Engineer: What is the target, and what am I starting from?
Target, a phage tail assembly protein from Campylobacterales, possibly one domain of it: MKKIELSNGKTVEMREPKVKDVRAVSFEKNEEERTYLLISNLTGISNDELNELSFKDFRKLDKELQGFF
Starting binder, a nanobody: QVQLVESGGGLVQAGGSLRLSCGASGTPFILGIMGWYRQASGKQRELVASIRVSGSTNYADSVKGRFTISRDNAKNTVYLQMNSLKPEDTAVYYCKARRFDGFDFYYYWGQGTQVTVSS

Here is the predicted structure of the unmutated complex.
């Protein structure tokens, strides 16, 4: 479990990916959309909420995702 | 789409120093593990150093203590500080990056930069 502080002070928790999480996004053929879906599933942030994040905050989540691999 | 471009190579005297840089373009995402490989004429390409998003590093034995890898995650940029250079460090140095998209790993290579160390 990683904790990420966003620019507004809100803390988002990202759990460690499991095989089931990777399989759950395998239907999506677009590699960028797979990343969005995986981050959404691991953090509990909806796709709509994810899309409203600042790019800086989104990159904080993406950085932590890449840290697992 | 993703392109890696190396810079900082050149000709240097033995014992000298060079700093290589590699920047990525064509992606809004953070690249995962990044690293440097080298290939001397007539030899196989070999790992020189790698660095994870966390900052954790791995070095080939032949460069430990002389080379330092570092990165700027936000810029998708990786650096190699090469000190105490030896003629055997002469090679084309390639940048490599890896990204996981949620299902597949993607690997990207730069086109290389020549490092020549004269005695």
């Amino acid at each position: 479990m990683k904790k990420i502080e966003l620019s507004n002070g809100k803390t988002v928790e990202m759990r460690e990916p499991k095989v089931k999480d990777v399989r759950a996004v395998s239907f999506e053929k677009n590699e960028e959309e797979r990343t969005y879906l995986l981050i959404s599933n691991l953090t509990g942030i909806s796709n709509d909420e994810l899309n409203e994040l600042s790019f800086k905050d989104f990159r904080k989540l993406d950085k932590e995702l890449q840290g697992f691999f | 789409q993703v392109q890696l471009v190396e810079s900082g190579g050149g000709l240097v005297q033995a014992g000298g120093s060079l700093r290589l840089s590699c920047g990525a373009s064509g992606t809004p995402f953070i690249l995962g593990i990044m690293g440097w490989y080298r290939q001397a004429s007539g030899k196989q390409r070999e790992l020189v150093a790698s660095i994870r998003v966390s900052g954790s590093t791995n070095y080939a034995d032949s460069v430990k203590g002389r080379f330092t890898i570092s990165r700027d995650n936000a810029k998708n940029t990786v650096y190699l500080q090469m000190n105490s250079l030896k003629p055997e460090d002469t090679a084309v140095y390639y940048c490599k990056a890896r990204r996981f998209d949620g299902f597949d790993f993607y690997y990207y290579w730069g086109q290389g930069t020549q490092v020549t160390v004269s005695s």

Analyst: The structures here are computed, and so are the outcomes, so take every binding effect as a prediction and not a measurement. Residues are numbered sequentially along each chain.

Engineer: Where does the binder sit?

Analyst: On a mostly helical face of the target. It mixes greasy residues (Val22, Phe58, Phe69) with charged ones (Glu31, Arg34, Asp62, Lys63). The binder reaches it mainly with CDR1 and CDR3, with Val53 of CDR2 at the edge.

Engineer: First candidate: Gly32Thr in CDR1 and Arg99Ser in CDR3. Were the binder to carry both, how would it fare against the working design?

Analyst: Likely worse, so the starting design stays. Arg99 forms a salt bridge with the target's Asp62, hydrogen-bonds to Thr35 and packs on Gln66; Gly32 makes only slight contact with Gln66. The variant has no reliable modelled pose. Serine carries no charge to pair with Asp62, which may explain part of the loss.

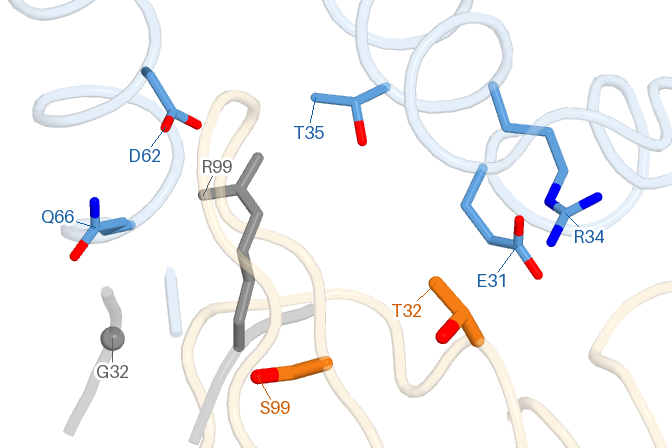
Arg99Ser and Gly32Thr, old side chains gray and new ones orange, with the target's Glu31, Arg34, Thr35, Asp62 and Gln66 in blue. The close-ups each come from a single predicted structure, whose polar contacts are dashed; the discussion ignores those that don't recur across predictions.

Engineer: How does the Pro28Gln, Ile30Lys, Arg99His candidate compare in affinity?

Analyst: It is predicted to fall short, and the working design is unchanged. In CDR1, Pro28 packs on the target's Phe55 and Ile30 on Arg59, Asp62 and Lys63, while both make backbone hydrogen bonds. None of the new contacts can be read with confidence. Lys30 would bring positive charge near Arg59 and Lys63, a plausible cost even with Asp62 close by.

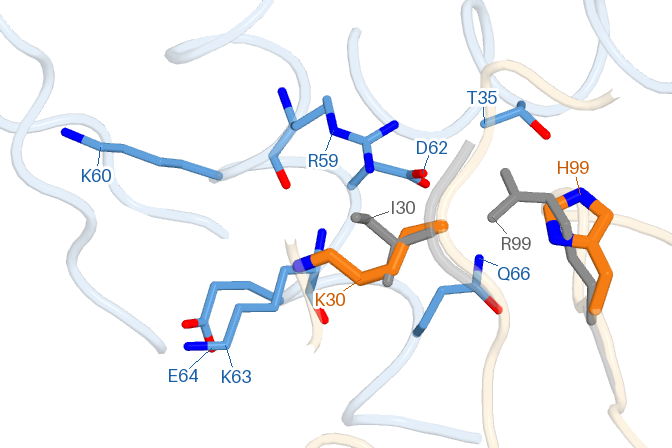
Ile30Lys and Arg99His laid onto the earlier design's pose, with the target's Thr35, Arg59, Lys60, Asp62, Lys63, Glu64 and Gln66.

Engineer: I'm deciding whether to order Val53Leu with Phe103Tyr and Tyr106Gly, the last two in CDR3. Better or worse?

Analyst: Worse; binding is predicted to drop, and nothing carries forward. Val53 packs on the target's Lys63 and Gln66, Phe103 on Ser26 and Arg34, and Tyr106 on Glu31 with a hydrogen bond to Arg34. The model can't place the variant securely. Glycine has no side chain to replace what Tyr106 does, a likely contributor.

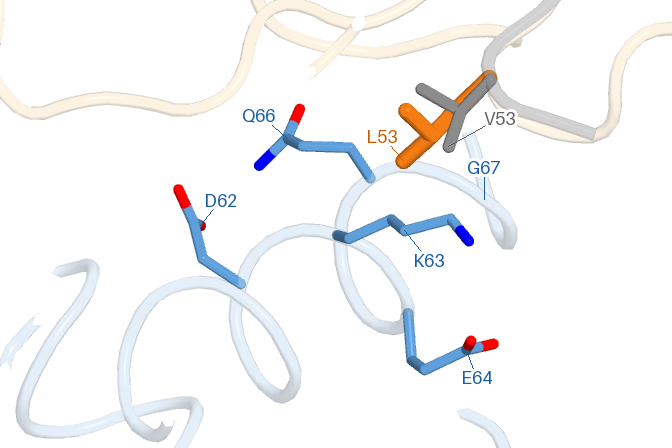
Val53Leu laid onto the earlier design's pose, with the target's Asp62, Lys63, Glu64, Gln66 and Gly67.

Engineer: Would Phe29His, Arg99Tyr and Phe105Trp leave the binder binding any differently?

Analyst: Yes, more weakly, by prediction; the starting design still stands. Phe29 of CDR1 lies against the target's Glu32, Thr35, Tyr36, Phe58 and Asp62, and Phe105 of CDR3 against Phe69. Again the pose is too uncertain to show what replaces these contacts. Tyrosine at 99 can't keep the salt bridge to Asp62, which probably hurts, though the three mutations aren't separated.

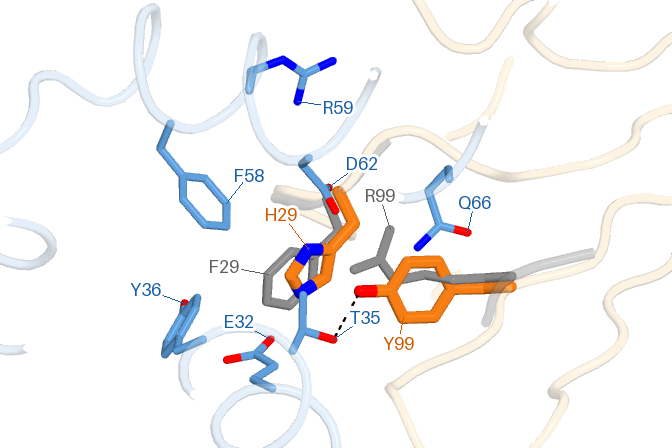
Phe29His and Arg99Tyr, with the target's Glu32, Thr35, Tyr36, Phe58, Arg59, Asp62 and Gln66.

Engineer: Were the binder to carry Pro28Thr and Phe103Tyr, how would it fare?

Analyst: Likely better, and both mutations join the working design. Thr28 keeps the packing on the target's Phe55 and the backbone hydrogen bond to Arg59. Tyr103 still packs on Ser26 and Arg34 and adds Val22. Asp101 now packs on Arg34, while Tyr106 loses its hydrogen bond there. Tyrosine keeps the aromatic ring, which probably helps it hold this spot.

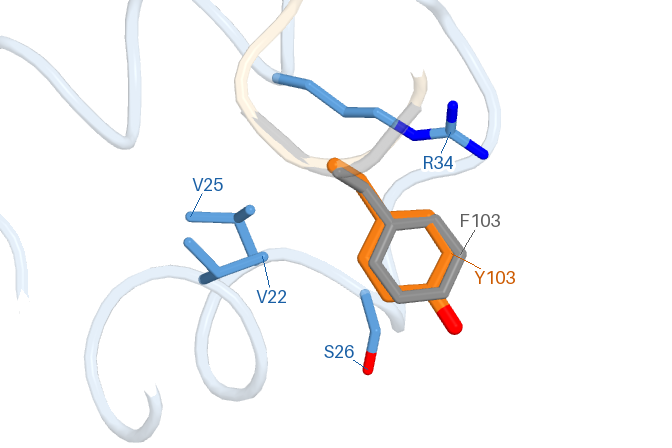
Phe103Tyr, with the target's Val22, Val25, Ser26 and Arg34.

Engineer: How does Ile30Tyr plus Val53Ile compare with that in affinity?

Analyst: It is predicted to fall short, so neither is kept. Tyr30 holds the backbone hydrogen bond to the target's Asp62 but loses packing on Gln66. Ile53 loses contact with Gly67. The slightly thinner packing fits the result, but doesn't say which mutation matters more.

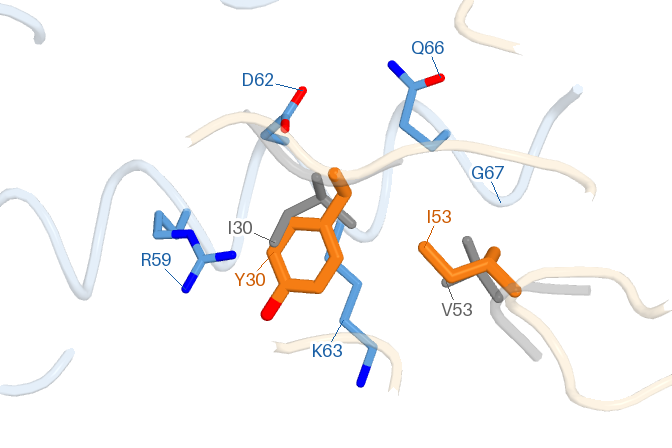
Ile30Tyr and Val53Ile, with the target's Arg59, Asp62, Lys63, Gln66 and Gly67.

Engineer: I'm deciding whether to order Ile30Tyr with Tyr103Asn. Better or worse?

Analyst: Much worse; a large drop is predicted, and the working design holds. Tyr103 had been packing on the target's Val22, Ser26 and Arg34. No trustworthy pose shows what Asn103 does instead. Asparagine is smaller and has no ring, so lost packing may be part of the cost.

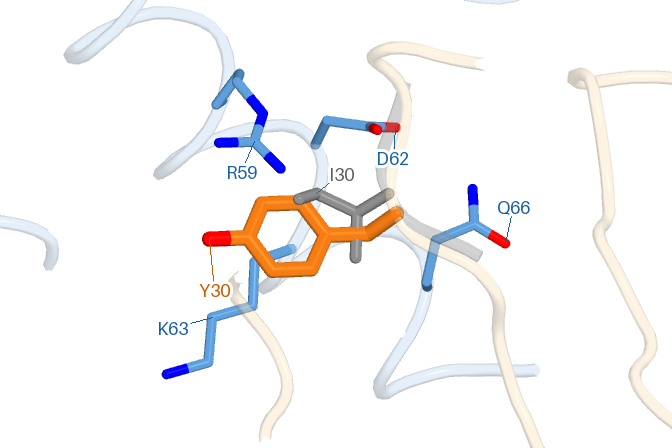
Ile30Tyr, with the target's Arg59, Asp62, Lys63 and Gln66.

Engineer: Would adding Phe29Trp to that pair, Ile30Tyr and Tyr103Asn, change the binding relative to the working design?

Analyst: Yes, far more weakly, by prediction, and none of it is adopted. Phe29 still covers the same target patch around Tyr36 and Phe58 in the working design, but the variant's own contacts are unresolved. Trp29 doesn't rescue the pair, and the contacts don't say why.

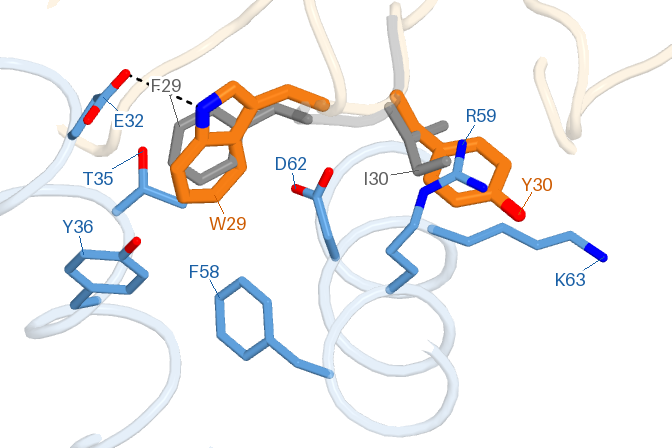
Phe29Trp and Ile30Tyr, with the target's Glu32, Thr35, Tyr36, Phe58, Arg59, Asp62 and Lys63.

Engineer: Were it to carry Phe29Trp, Tyr103Asn and Tyr106Lys, leaving Ile30 alone, how would it fare?

Analyst: Likely better, and all three become part of the working design. Trp29 keeps every target contact Phe29 had. Asn103 packs only on Arg34. Lys106 trades packing on Glu31 for a salt bridge with it, a sensible match of opposite charges. Arg99 loses its hydrogen bond to Thr35, so the gain isn't free, and no single mutation can claim it.

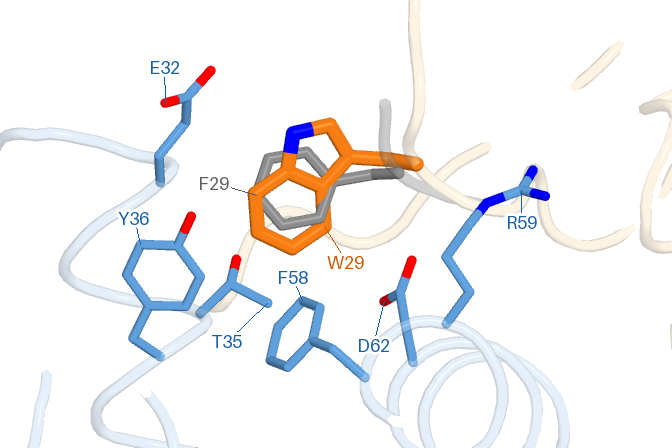
Phe29Trp, with the target's Glu32, Thr35, Tyr36, Phe58, Arg59 and Asp62.

Engineer: How does Arg52Ser, in CDR2, with Asp101Pro, in CDR3, compare in affinity?

Analyst: It is predicted to fall far short, and is dropped. Arg52 only grazes the target's Phe69. Asp101 does more: a salt bridge with Arg34 and backbone hydrogen bonds to Arg34 and Thr35, though its charge sits near the like charge of Glu31. The variant's pose is unreliable. Proline's rigid ring may disturb a backbone that is itself making contacts.

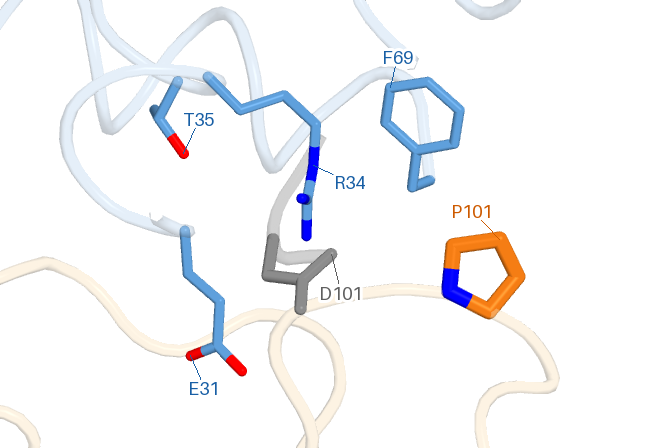
Asp101Pro laid onto the earlier design's pose, with the target's Glu31, Arg34, Thr35 and Phe69.

Engineer: I'm deciding whether to order Trp29Phe with Phe100Tyr. Better or worse?

Analyst: Worse; binding is predicted to drop, so Trp29 and Phe100 remain. Phe29 covers the same target residues as Trp29. Tyr100 keeps its backbone hydrogen bond to Gln66 and its packing on Phe69, but loses Val22. Its added polar hydroxyl may suit that greasy spot less well. Arg99 regains Thr35, which evidently doesn't compensate.

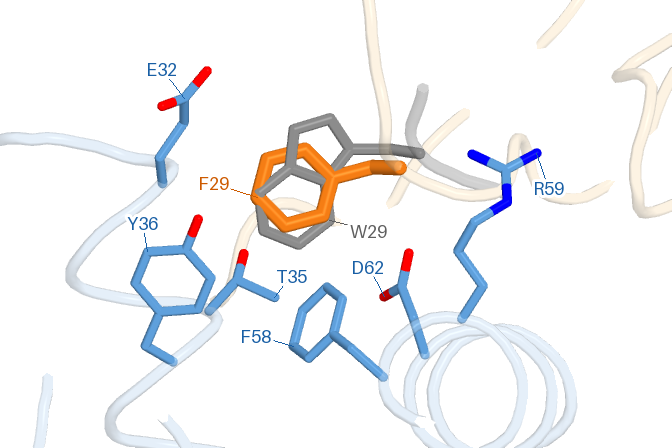
Trp29Phe, with the target's Glu32, Thr35, Tyr36, Phe58, Arg59 and Asp62.

Engineer: Would Val53Ile and Asp101Ser make the binder bind any differently?

Analyst: No, essentially no differently, by prediction, so the working design isn't replaced. Ile53 matches Val53's contacts with the target's Lys63, Gln66 and Gly67. Ser101 gives up the salt bridge with Arg34 but hydrogen-bonds to it, and still packs on Glu31. Losing both the favorable and the unfavorable charge pairing may roughly cancel out.

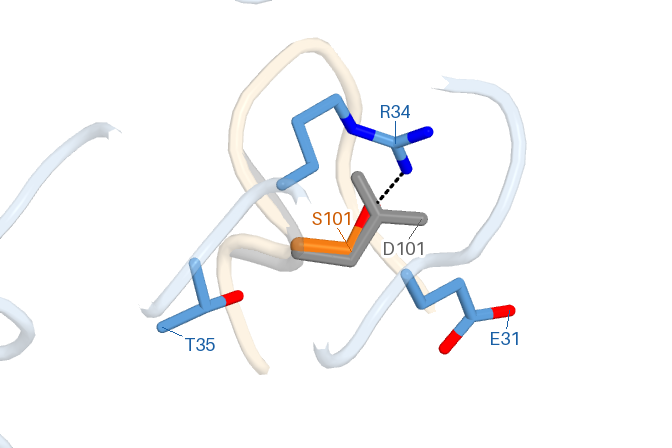
Asp101Ser, with the target's Glu31, Arg34 and Thr35.

Engineer: And were it to carry Val53Ile with Asp101Ile instead?

Analyst: Likely better than the working design, so both are carried forward. Ile101 packs on the target's Glu31 and keeps the backbone hydrogen bond to Arg34, without the salt bridge. Trp29 gains a hydrogen bond to Glu32, and Asn103 one to Arg34. With Ile53 common to both candidates, isoleucine is favored over serine at 101. Its larger greasy side chain may help, since serine removes the same charge without a gain.

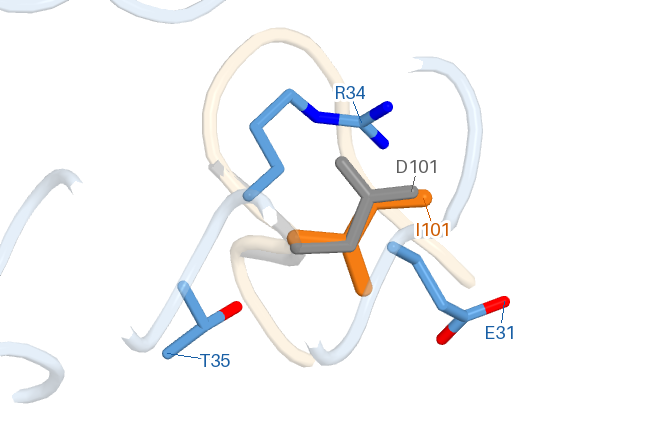
Asp101Ile, with the target's Glu31, Arg34 and Thr35.

Engineer: How does Ile30Tyr with Arg52Lys compare in affinity?

Analyst: It is predicted to match the working design closely, so there is no reason to switch. Tyr30 keeps Ile30's packing on the target's Arg59, Asp62 and Lys63 and the backbone hydrogen bond to Asp62. Lys52 makes no lasting contact, and Arg52 had little to lose.

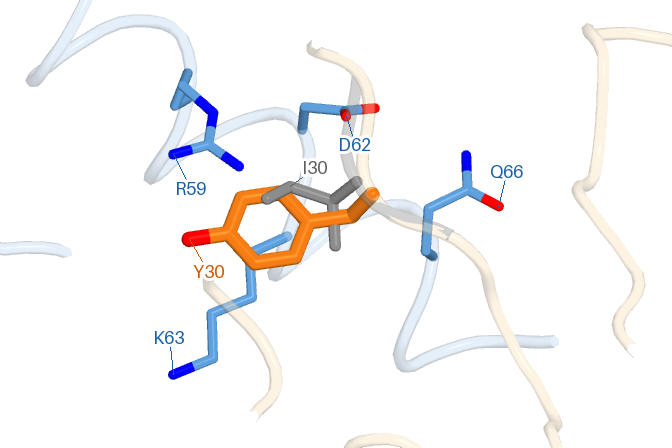
Ile30Tyr, with the target's Arg59, Asp62, Lys63 and Gln66.

Engineer: I'm deciding whether to order Ile30Leu, Arg98Val and Phe105Tyr. Better or worse?

Analyst: Much worse; a large drop is predicted, and the working design stays. In CDR3, Arg98's side chain hydrogen-bonds to the backbone of the target's Phe69, and Phe105 packs on that same residue. The variant yields no dependable pose. Valine can't make Arg98's hydrogen bond, a probable part of the loss.

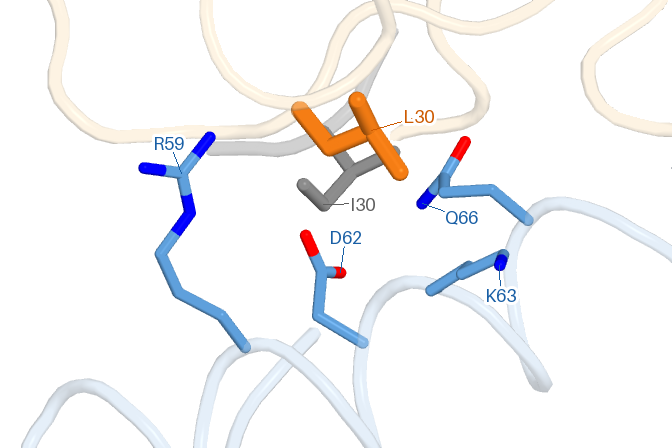
Ile30Leu, with the target's Arg59, Asp62, Lys63 and Gln66.

Engineer: Would Arg98Ile, Arg99Lys and Lys106Arg change the binding?

Analyst: Yes, far more weakly, by prediction, and all three are rejected. Lys99 and Arg106 keep the positive charges that face the target's Asp62 and Glu31, so charge alone doesn't explain the drop. Ile98 can't hydrogen-bond through its side chain to Phe69's backbone, which may matter more. The pose is too unsure to settle it.

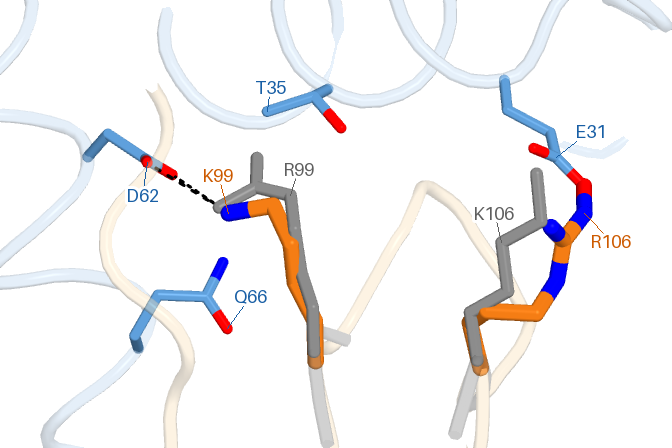
Arg99Lys and Lys106Arg, with the target's Glu31, Thr35, Asp62 and Gln66.

Engineer: Were it to carry Ile30Tyr and Leu31Met, how would it fare?

Analyst: Likely on par, so the working design is unchanged. Tyr30 again reproduces Ile30's contacts. Neither Leu31 nor Met31 touches the target steadily. Asn103 picks up a hydrogen bond to the target's Ser26, with no predicted benefit.

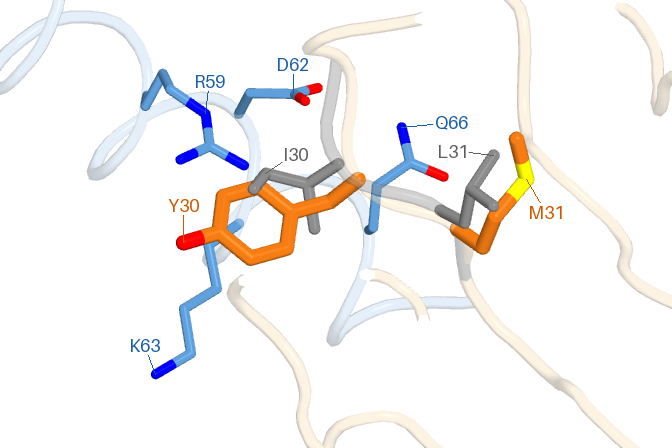
Ile30Tyr and Leu31Met, with the target's Arg59, Asp62, Lys63 and Gln66.

Engineer: Which design finishes best?

Analyst: The one carrying Thr28, Trp29, Ile53, Ile101, Asn103 and Lys106. It is predicted to bind far better than the start, though its modelled interface is only moderately confident.
Final binder: QVQLVESGGGLVQAGGSLRLSCGASGTTWILGIMGWYRQASGKQRELVASIRISGSTNYADSVKGRFTISRDNAKNTVYLQMNSLKPEDTAVYYCKARRFIGNDFKYYWGQGTQVTVSS

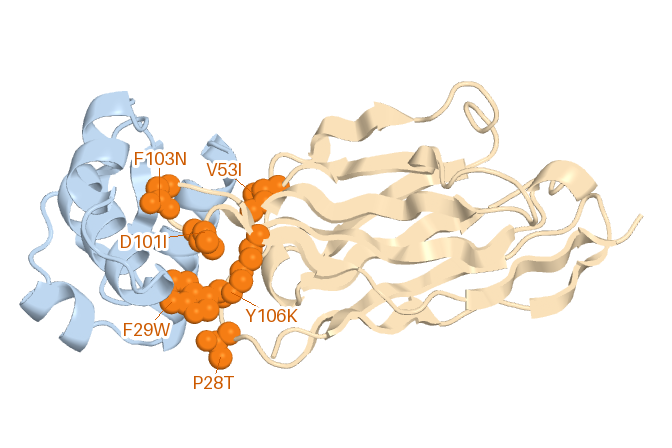
The whole final complex, target pale blue and binder pale orange, with the side chains that differ from the start as orange spheres.

Engineer: So what does this target want from a binder?

Analyst: The predictions favor a large aromatic at 29, against the target's Tyr36 and Phe58; tryptophan is in the best design, though never tested alone. They favor arginine at 98, for Phe69's backbone, and at 99, for Asp62. Every replacement at either position sits in a losing candidate, always alongside other mutations. Phe100 and Phe105 look worth keeping against Phe69, with the same doubt.

Engineer: And the more adjustable positions?

Analyst: Lysine at 106 suits Glu31. At 101, isoleucine is favored over serine, and proline is best avoided. Position 103 depends on its partners: tyrosine and asparagine each appear in both winning and losing candidates. Threonine works at 28. Isoleucine is a safe choice at 30, where tyrosine ranges from neutral to part of large losses, and at 53, where it makes the same contacts as valine in the best design. Avoid giving up the arginines' contacts, and don't expect much from 31 or 52, which hardly meet the target.